# A nanobody against an RNase H type-1 domain-containing protein

Target sequence: MKRVQLYTDGAARGNPGEAGIGILLYDENGATIDHYCEYIGTATNNVAEYRALVAGLRLAQKHQPCCVQVFMDSELLVKQMNGEYRVKNETLAEYFKTAKAMIPAFKEICFAHIPREKNSAADRLANKAIDEKIIL

Starting nanobody: QVQLQESGGGLVQAGGSLRLSCAASGTTFSIKSLGWYRQAPGKEREFVATITPERITVYADSVKGRFTISRDNAKNTVYLQMNSLKPEDTAVYYCAVIEWGRLRKFYWGQGTQVTVSS

Computed backbone of the complex, before any changes:
């Protein structure tokens, strides 16, 4: 069974502000097997983080069958995805529902919080997308 | 306690269609995610489609555009309409009830055989 590591980050310059998402997918040995970034226009920090998660899960789905370990530097999103916290905001709730709907597609999936310094590669992709206005 | 019964499988020629049904007892579908999975001989069980209580659907890339999952909560039943069938779709198809949380919990049906001949 293939095991992959998914790093996602949403960056916003202001809350709300110009925003981008960065996604990196690694195999179990740490080699990069896929990546994605996108300028998403004006968004809040939490919207950018959720959009990165949804895009990340879509990217991982291209590599099935697989088990996925998701790493995010947003403790809030990790708790929400693990069922420990409710999503009240209507806009965030729609992204949450979309992310949750994708979970059954994976053999196994886990969500873990990491410090920001451990998510620097995804952050660089998110910022690149903002700087270059990458739209895919 | 929870029982899931698939039906609608069988032998069909390539290009044909089948509709699978799965009825449940011992649980209430209306608040749960439902799914279809399949297992070909010598392969691991793989995801086919899922539908949430909010009716958000997700499909495996291999069936997107050909298969449609739907639910009838009043009948406690989930369906899989399979069109444009290919020999690669040959498998035992399982319906599932999926509970979310830190530990995903699956309740499985017995499976129904779908065989697609060339």
């Amino acid at each position: 069974m293939k095991r992959v590591q998914l790093y996602t980050d949403g960056a916003a310059r202001g809350n709300p502000g110009e925003a981008g998402i960065g996604i990196l997918l690694y195999d179990e040995n740490g080699a990069t097997i896929d990546h994605y970034c996108e300028y998403i226009g004006t968004a809040t920090n939490n919207v950018a983080e959720y959009r990165a998660l949804v895009a990340g899960l879509r990217l991982a789905q291209k590599h099935q069958p697989c088990c996925v370990q998701v790493f995010m530097d947003s403790e809030l999103l990790v708790k929400q995805m693990n069922g420990e916290y409710r999503v009240k905001n209507e806009t965030l709730a729609e992204y949450f529902k979309t992310a949750k709907a994708m979970i059954p597609a994976f053999k196994e999936i886990c969500f873990a919080h990491i410090p920001r310094e451990k998510n620097s590669a995804a952050d660089r992709l998110a910022n690149k997308a903002i700087d270059e206005k990458i739209i895919l | 306690q929870v029982q899931l019964q698939e039906s609608g499988g069988g032998l069909v020629q390539a290009g044909g269609s089948l509709r699978l049904s799965c009825a449940a007892s011992g649980t209430t579908f209306s608040i749960k995610s439902l799914g279809w999975y399949r297992q070909a001989p010598g392969k691991e069980r793989e995801f086919v489609a899922t539908i949430t209580p909010e009716r958000i659907t997700v499909y495996a890339d291999s069936v997107k555009g050909r298969f449609t999952i739907s639910r009838d909560n009043a009948k406690n039943t989930v369906y899989l309409q399979m069109n444009s069938l290919k020999p690669e779709d040959t498998a035992v198809y399982y319906c599932a009830v999926i509970e979310w949380g830190r530990l995903r919990k699956f309740y499985w049906g017995q499976g129904t055989q779908v065989t697609v001949s060339s």

The site is mostly helical and centres on target residues K97 to A105, with Q61 and K107 nearby. The starting binder meets it with the CDR2 and CDR3 loops and with framework residues Y37, E44 and F47.

All structures and binding outcomes here are computational estimates, and none has been measured. Each variant is built on and compared with the incumbent, the best design so far.

## 1. I98V

Is binding better after I98V, or not? It is predicted to be worse, so the starting design remains the incumbent.

Binder I98, in CDR3, rests against target P104. Valine is one carbon smaller and may reach the proline ring less well, although the variant has no reliably modelled pose to confirm this.

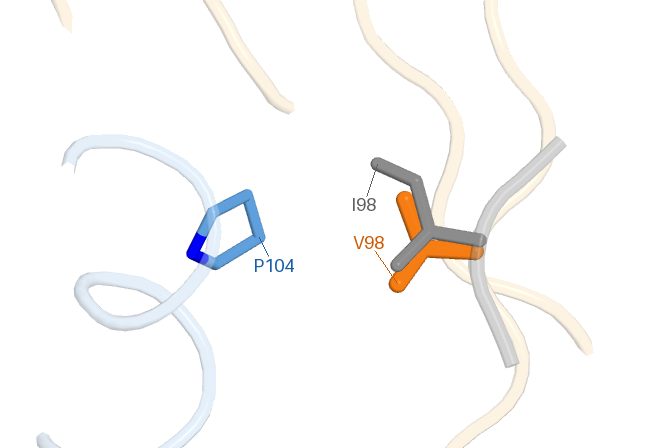
I98V beside target P104, with the old side chain gray, the new one orange and the target's residues blue. Each close-up shows one of several predicted models, with close polar atoms joined by dashes; some don't hold up in repeat predictions, and the text doesn't count them.

## 2. T52G and V58I

Would T52G with V58I count as affinity maturation? No, predicted affinity erodes sharply, and both are dropped.

In CDR2, binder T52 touches target A101, while binder V58 touches target A101 and M102. Glycine removes a side chain and loosens the backbone, and isoleucine adds bulk. Either could spoil a close fit against the helix, but the new contacts are uncertain.

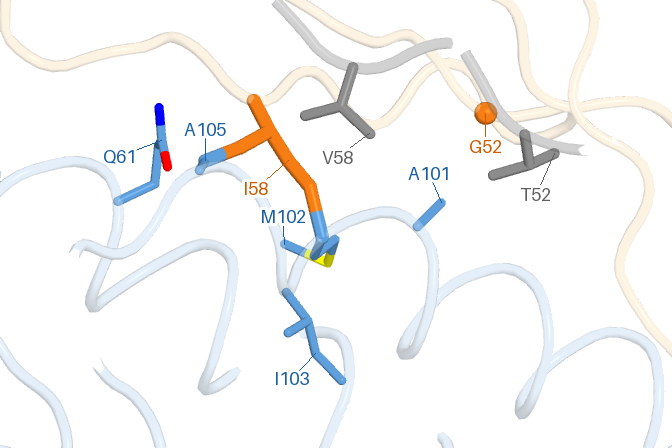
T52G and V58I with target Q61, A101, M102 and A105.

## 3. T50R and R102I

Do T50R and R102I help or hurt? Together they hurt predicted binding badly, and the incumbent stays.

Binder T50, in CDR2, lies against target P104, where a long, charged arginine may be hard to accommodate. Binder R102, in CDR3, has no consistent target partner. The variant cannot be placed with confidence, and either substitution may be responsible.

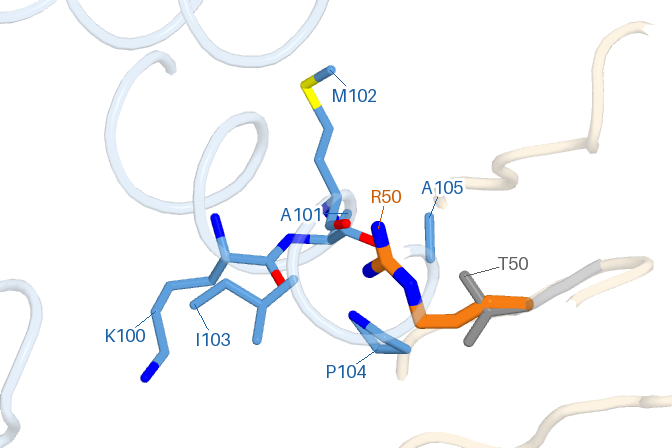
T50R, laid onto the incumbent's pose, with target K100 through A105.

## 4. R102Y

Is the R102Y variant worse at binding than the incumbent? Yes, it is computed to be far worse, and it is discarded.

An aromatic ring replaces a flexible, positive side chain. Binder R102 has no steady target contact to lose, so the contacts do not explain this result.

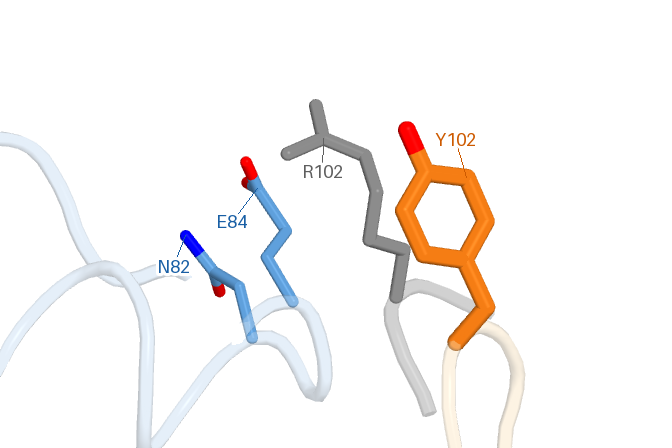
R102Y with target N82 and E84.

## 5. I56Y and R104F

Would the variant with I56Y and R104F outcompete the incumbent? No, the prediction is that it would lose, so neither is kept.

Binder I56, in CDR2, sits against target K97 and A101. Binder R104, in CDR3, hydrogen-bonds to the target backbone at I103, F106 and K107. A phenylalanine side chain cannot donate those bonds, and tyrosine may crowd the helix. Without a dependable pose, both explanations remain inferences.

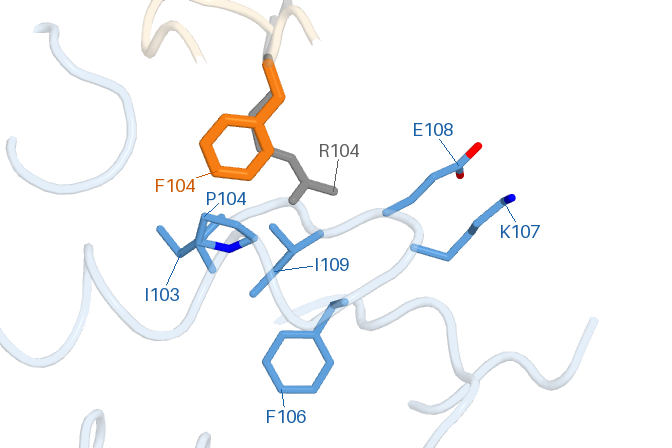
R104F with target I103, F106, K107 and I109.

## 6. T50D and E54R

Do T50D and E54R make a better or a worse binder? A much worse one, by prediction, and the incumbent stands.

T50D puts a charge at a position facing the nonpolar ring of target P104. E54R reverses a CDR2 charge next to the positive target K97. Burial of the aspartate or repulsion of the arginine could be costly, though no clear pose emerges.

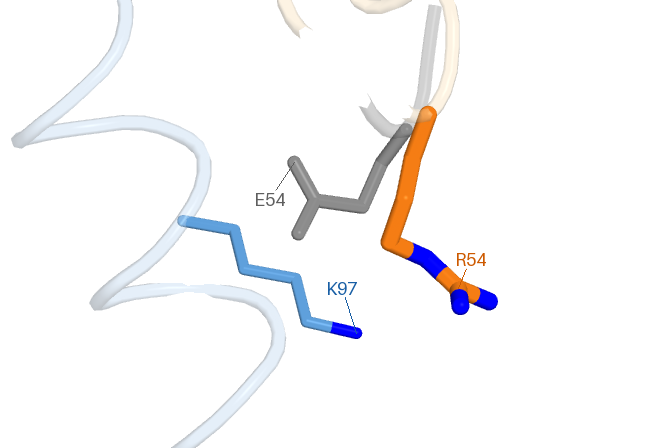
E54R, laid onto the incumbent's pose, with target K97.

## 7. V58T and R104K

Is binding better after V58T and R104K? No, modelled binding is far worse, and both are set aside.

Threonine keeps valine's shape but brings a hydroxyl to the nonpolar contact with target A101 and M102. Lysine keeps arginine's charge but is less able to bridge several backbone carbonyls. The new arrangement is unresolved, and this pair alone cannot separate the two effects.

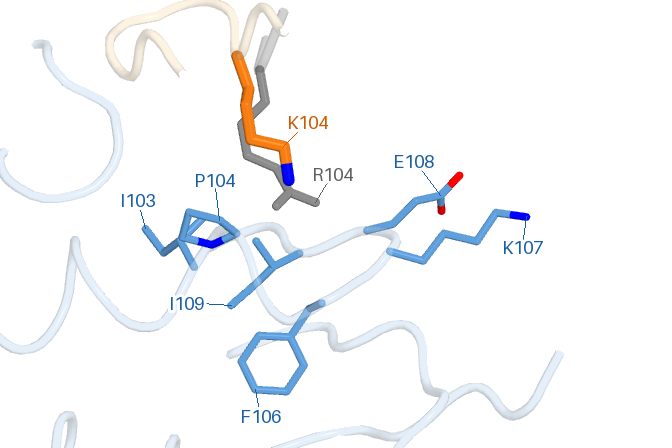
R104K with target I103, P104, F106 and K107.

## 8. I56F and R102I

Would I56F with R102I mature affinity? No, expected affinity falls steeply, leaving the incumbent in place.

A rigid ring may fit poorly where binder I56 meets target K97 and A101. However, the pose is unreliable, and variant 4 suggests that replacing binder R102 can be damaging by itself.

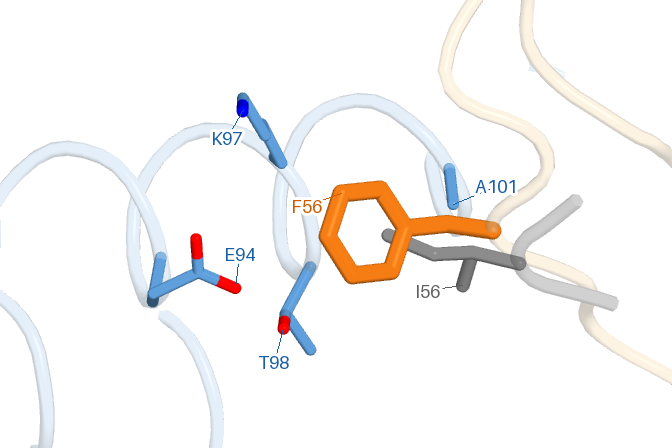
I56F with target E94, K97, T98 and A101.

## 9. V58T and W100F

Does combining V58T and W100F help or hurt? It hurts computed binding greatly, and neither is carried forward.

Binder W100, in CDR3, leans on target K100. Phenylalanine offers less surface to the lysine's carbon chain, but its placement is uncertain. V58T also appears in variant 7, so the smaller ring need not be the cause.

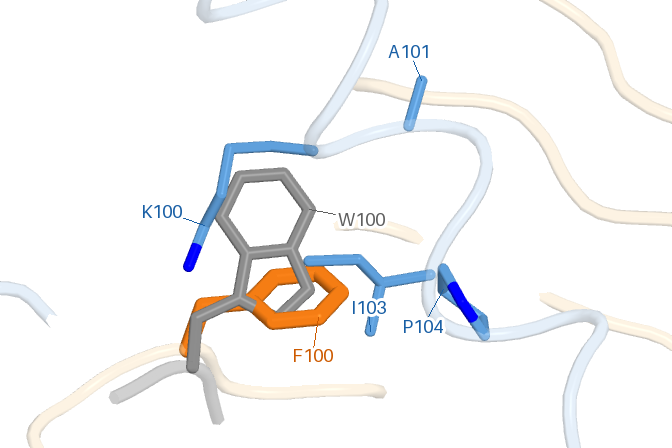
W100F with target K100, A101, I103 and P104.

## 10. Y59Q and R104K

Is the variant with Y59Q and R104K worse than the incumbent? No, predicted binding is about equivalent, and the incumbent is retained.

Binder position 59, in CDR2, bonds to target Q61 through its backbone, and glutamine preserves that bond. Binder K104 only grazes target I103 and F106, without arginine's hydrogen bonds. That this is tolerated points toward V58T as the larger problem in variant 7.

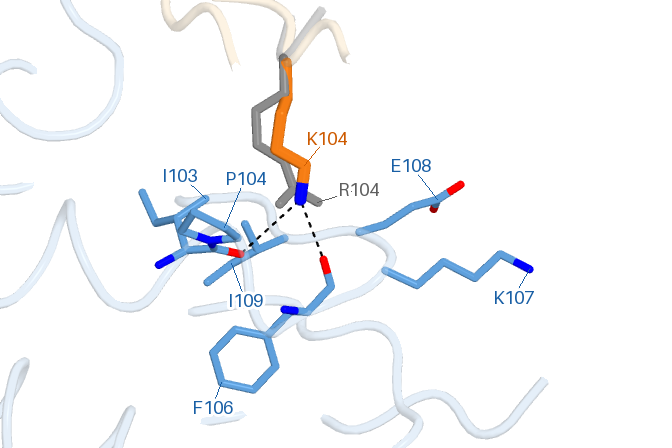
R104K with target I103, F106, K107 and E108.

## 11. I98W

Would the I98W variant outcompete the incumbent? Yes, it is predicted to, and it becomes the new incumbent.

Tryptophan keeps the contact with target P104, and an aromatic face is generally a good partner for a proline ring. Elsewhere, binder W100 gains contact with target M81, while binder R104 loses its bonds to the backbone of target I103 and K107. Better packing plausibly outweighs those losses.

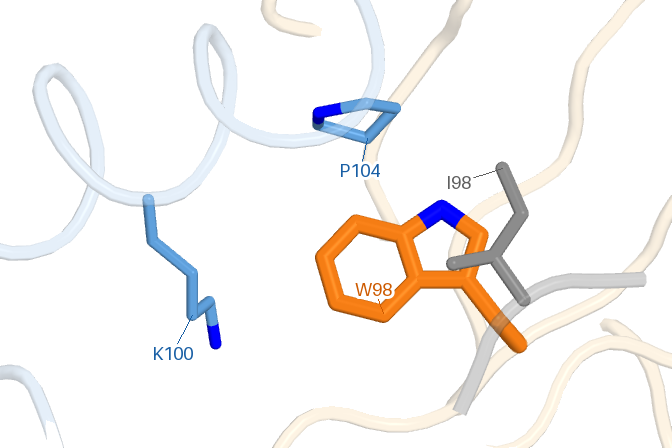
I98W with target K100 and P104.

## 12. V58A

Does V58A give a better or a worse binder? A far worse one in the calculation, so valine stays.

Alanine lacks the branches that binder V58 sets against target A101 and M102, and the variant finds no convincing pose. This single substitution suggests that the small hydrophobic contact matters a great deal.

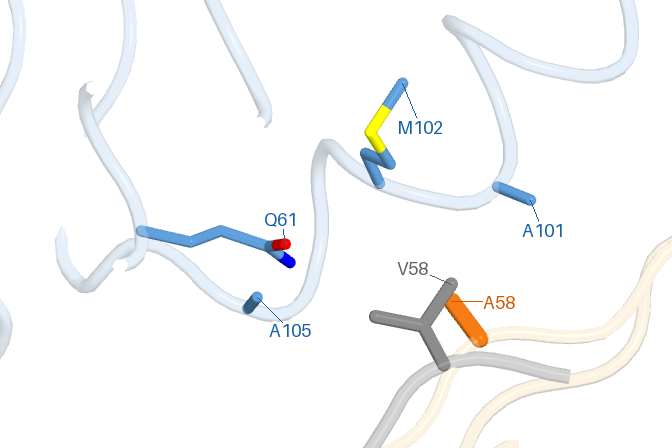
V58A with target Q61, A101, M102 and A105.

## 13. T28I and W98V

Is binding better after T28I and W98V, or not? It is predicted to be much worse, and the I98W design remains the incumbent.

Binder T28, in CDR1, makes no lasting target contact, whereas binder W98 covers target P104. The new contacts cannot be trusted, but losing the ring is the likelier cause, since valine also fares poorly in variant 1.

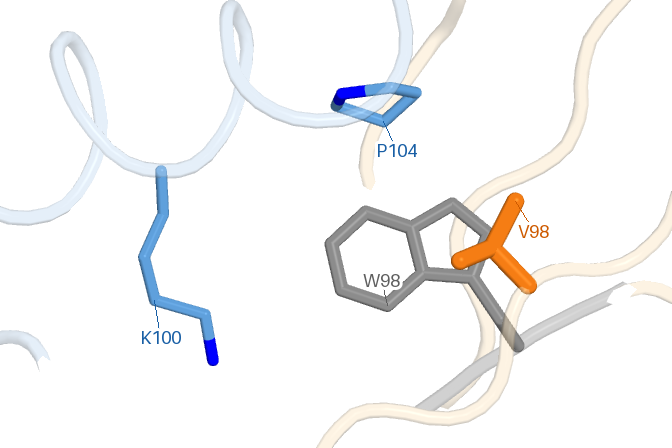
W98V with target K100 and P104.

## 14. T52S and R104S

Would T52S with R104S be an affinity-maturing change? No, modelled affinity erodes severely, and the pair is dropped.

In this incumbent, binder R104 hydrogen-bonds to the backbone of target I109, probably beyond a serine's reach. T52S removes a methyl group beside target A101. No trustworthy pose shows which loss matters.

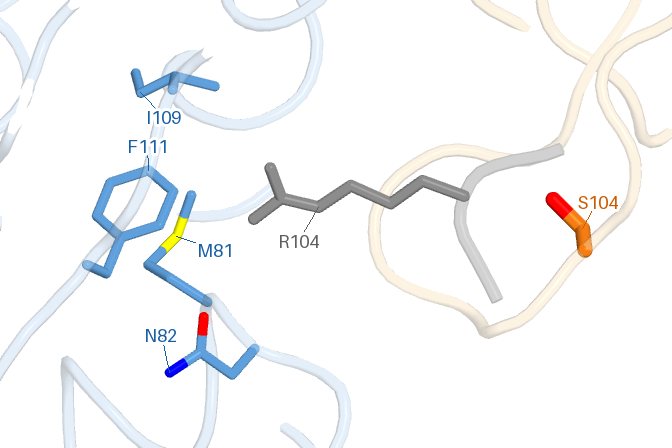
R104S, laid onto the incumbent's pose, with target M81, N82, I109 and F111.

## 15. I31E and W98F

Do I31E and W98F help or hurt? They help predicted binding greatly, and both enter the incumbent.

Binder F98 touches target I103 as well as P104, so the smaller aromatic ring may settle better on this nonpolar patch. Binder position 31, in CDR1, has no steady target contact before or after. The contacts point to W98F, but a contribution from I31E cannot be excluded.

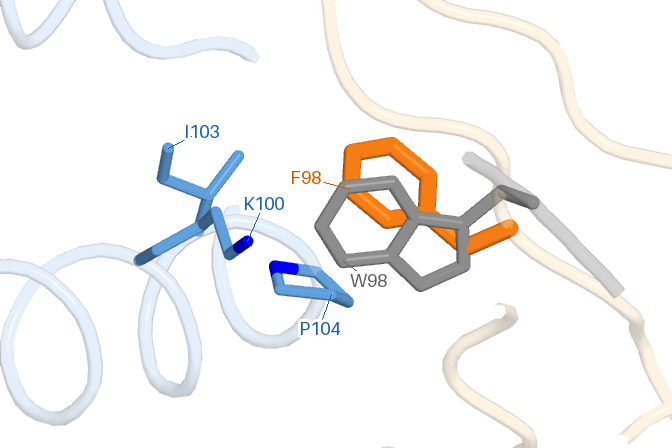
W98F with target K100, I103 and P104.

## 16. T52S and L103K

Is the variant with T52S and L103K worse at binding than the incumbent? No, it is predicted to be better, and both are kept.

Binder S52 still meets target A101, while binder position 103, in CDR3, has no regular target partner as either residue. Binder T50 gains contact with target P104. Meanwhile, binder F47, V58 and Y59 lose their contacts with target P104, A101 and Q61, respectively.

Neither substitution can be credited alone, but serine's acceptance here makes R104S the likelier culprit in variant 14.

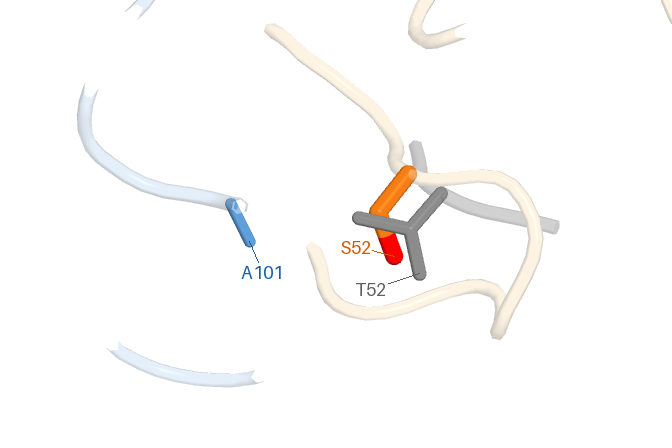
T52S with target A101.

## What this target wants from a binder

The best design carries I31E, T52S, I98F and L103K relative to the start. It is predicted to bind far better, and its interface is modelled with confidence.

Final sequence: QVQLQESGGGLVQAGGSLRLSCAASGTTFSEKSLGWYRQAPGKEREFVATISPERITVYADSVKGRFTISRDNAKNTVYLQMNSLKPEDTAVYYCAVFEWGRKRKFYWGQGTQVTVSS

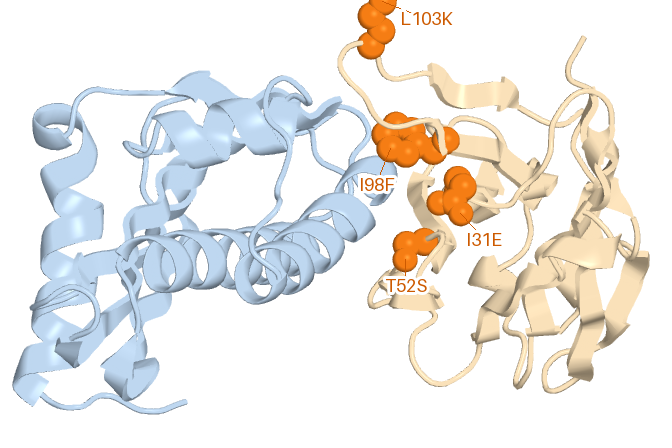
The final complex, with the target pale blue, the binder pale orange and the side chains that differ from the start as orange spheres.

The predictions favor close packing on the nonpolar target stretch from A101 to A105. Binder position 98 does best with an aromatic ring over target P104, which binder T50 and F106 also touch. Position 58 favors valine against target M102. Serine or threonine suits position 52 beside target A101, while binder E54 and I56 meet target K97.

Around this core, binder W100 contacts target M81, G83, F96 and K100 and hydrogen-bonds to the M81 backbone. Binder R102 now touches target G83. A long, positive side chain appears to suit binder position 104, where arginine reaches the backbone of target I109. In the framework, Y37 bonds to the backbone of target P104, E44 forms a salt bridge with target K107, and F47 rests on target A105, though no variant tests these three.

The predictions argue most directly against valine at binder position 98, alanine at 58 and tyrosine at 102. Evidence from paired substitutions is weaker, but it cautions against a charge at 50, glycine at 52, arginine at 54, aromatics at 56, threonine or isoleucine at 58, a smaller ring at 100 and an uncharged residue at 104.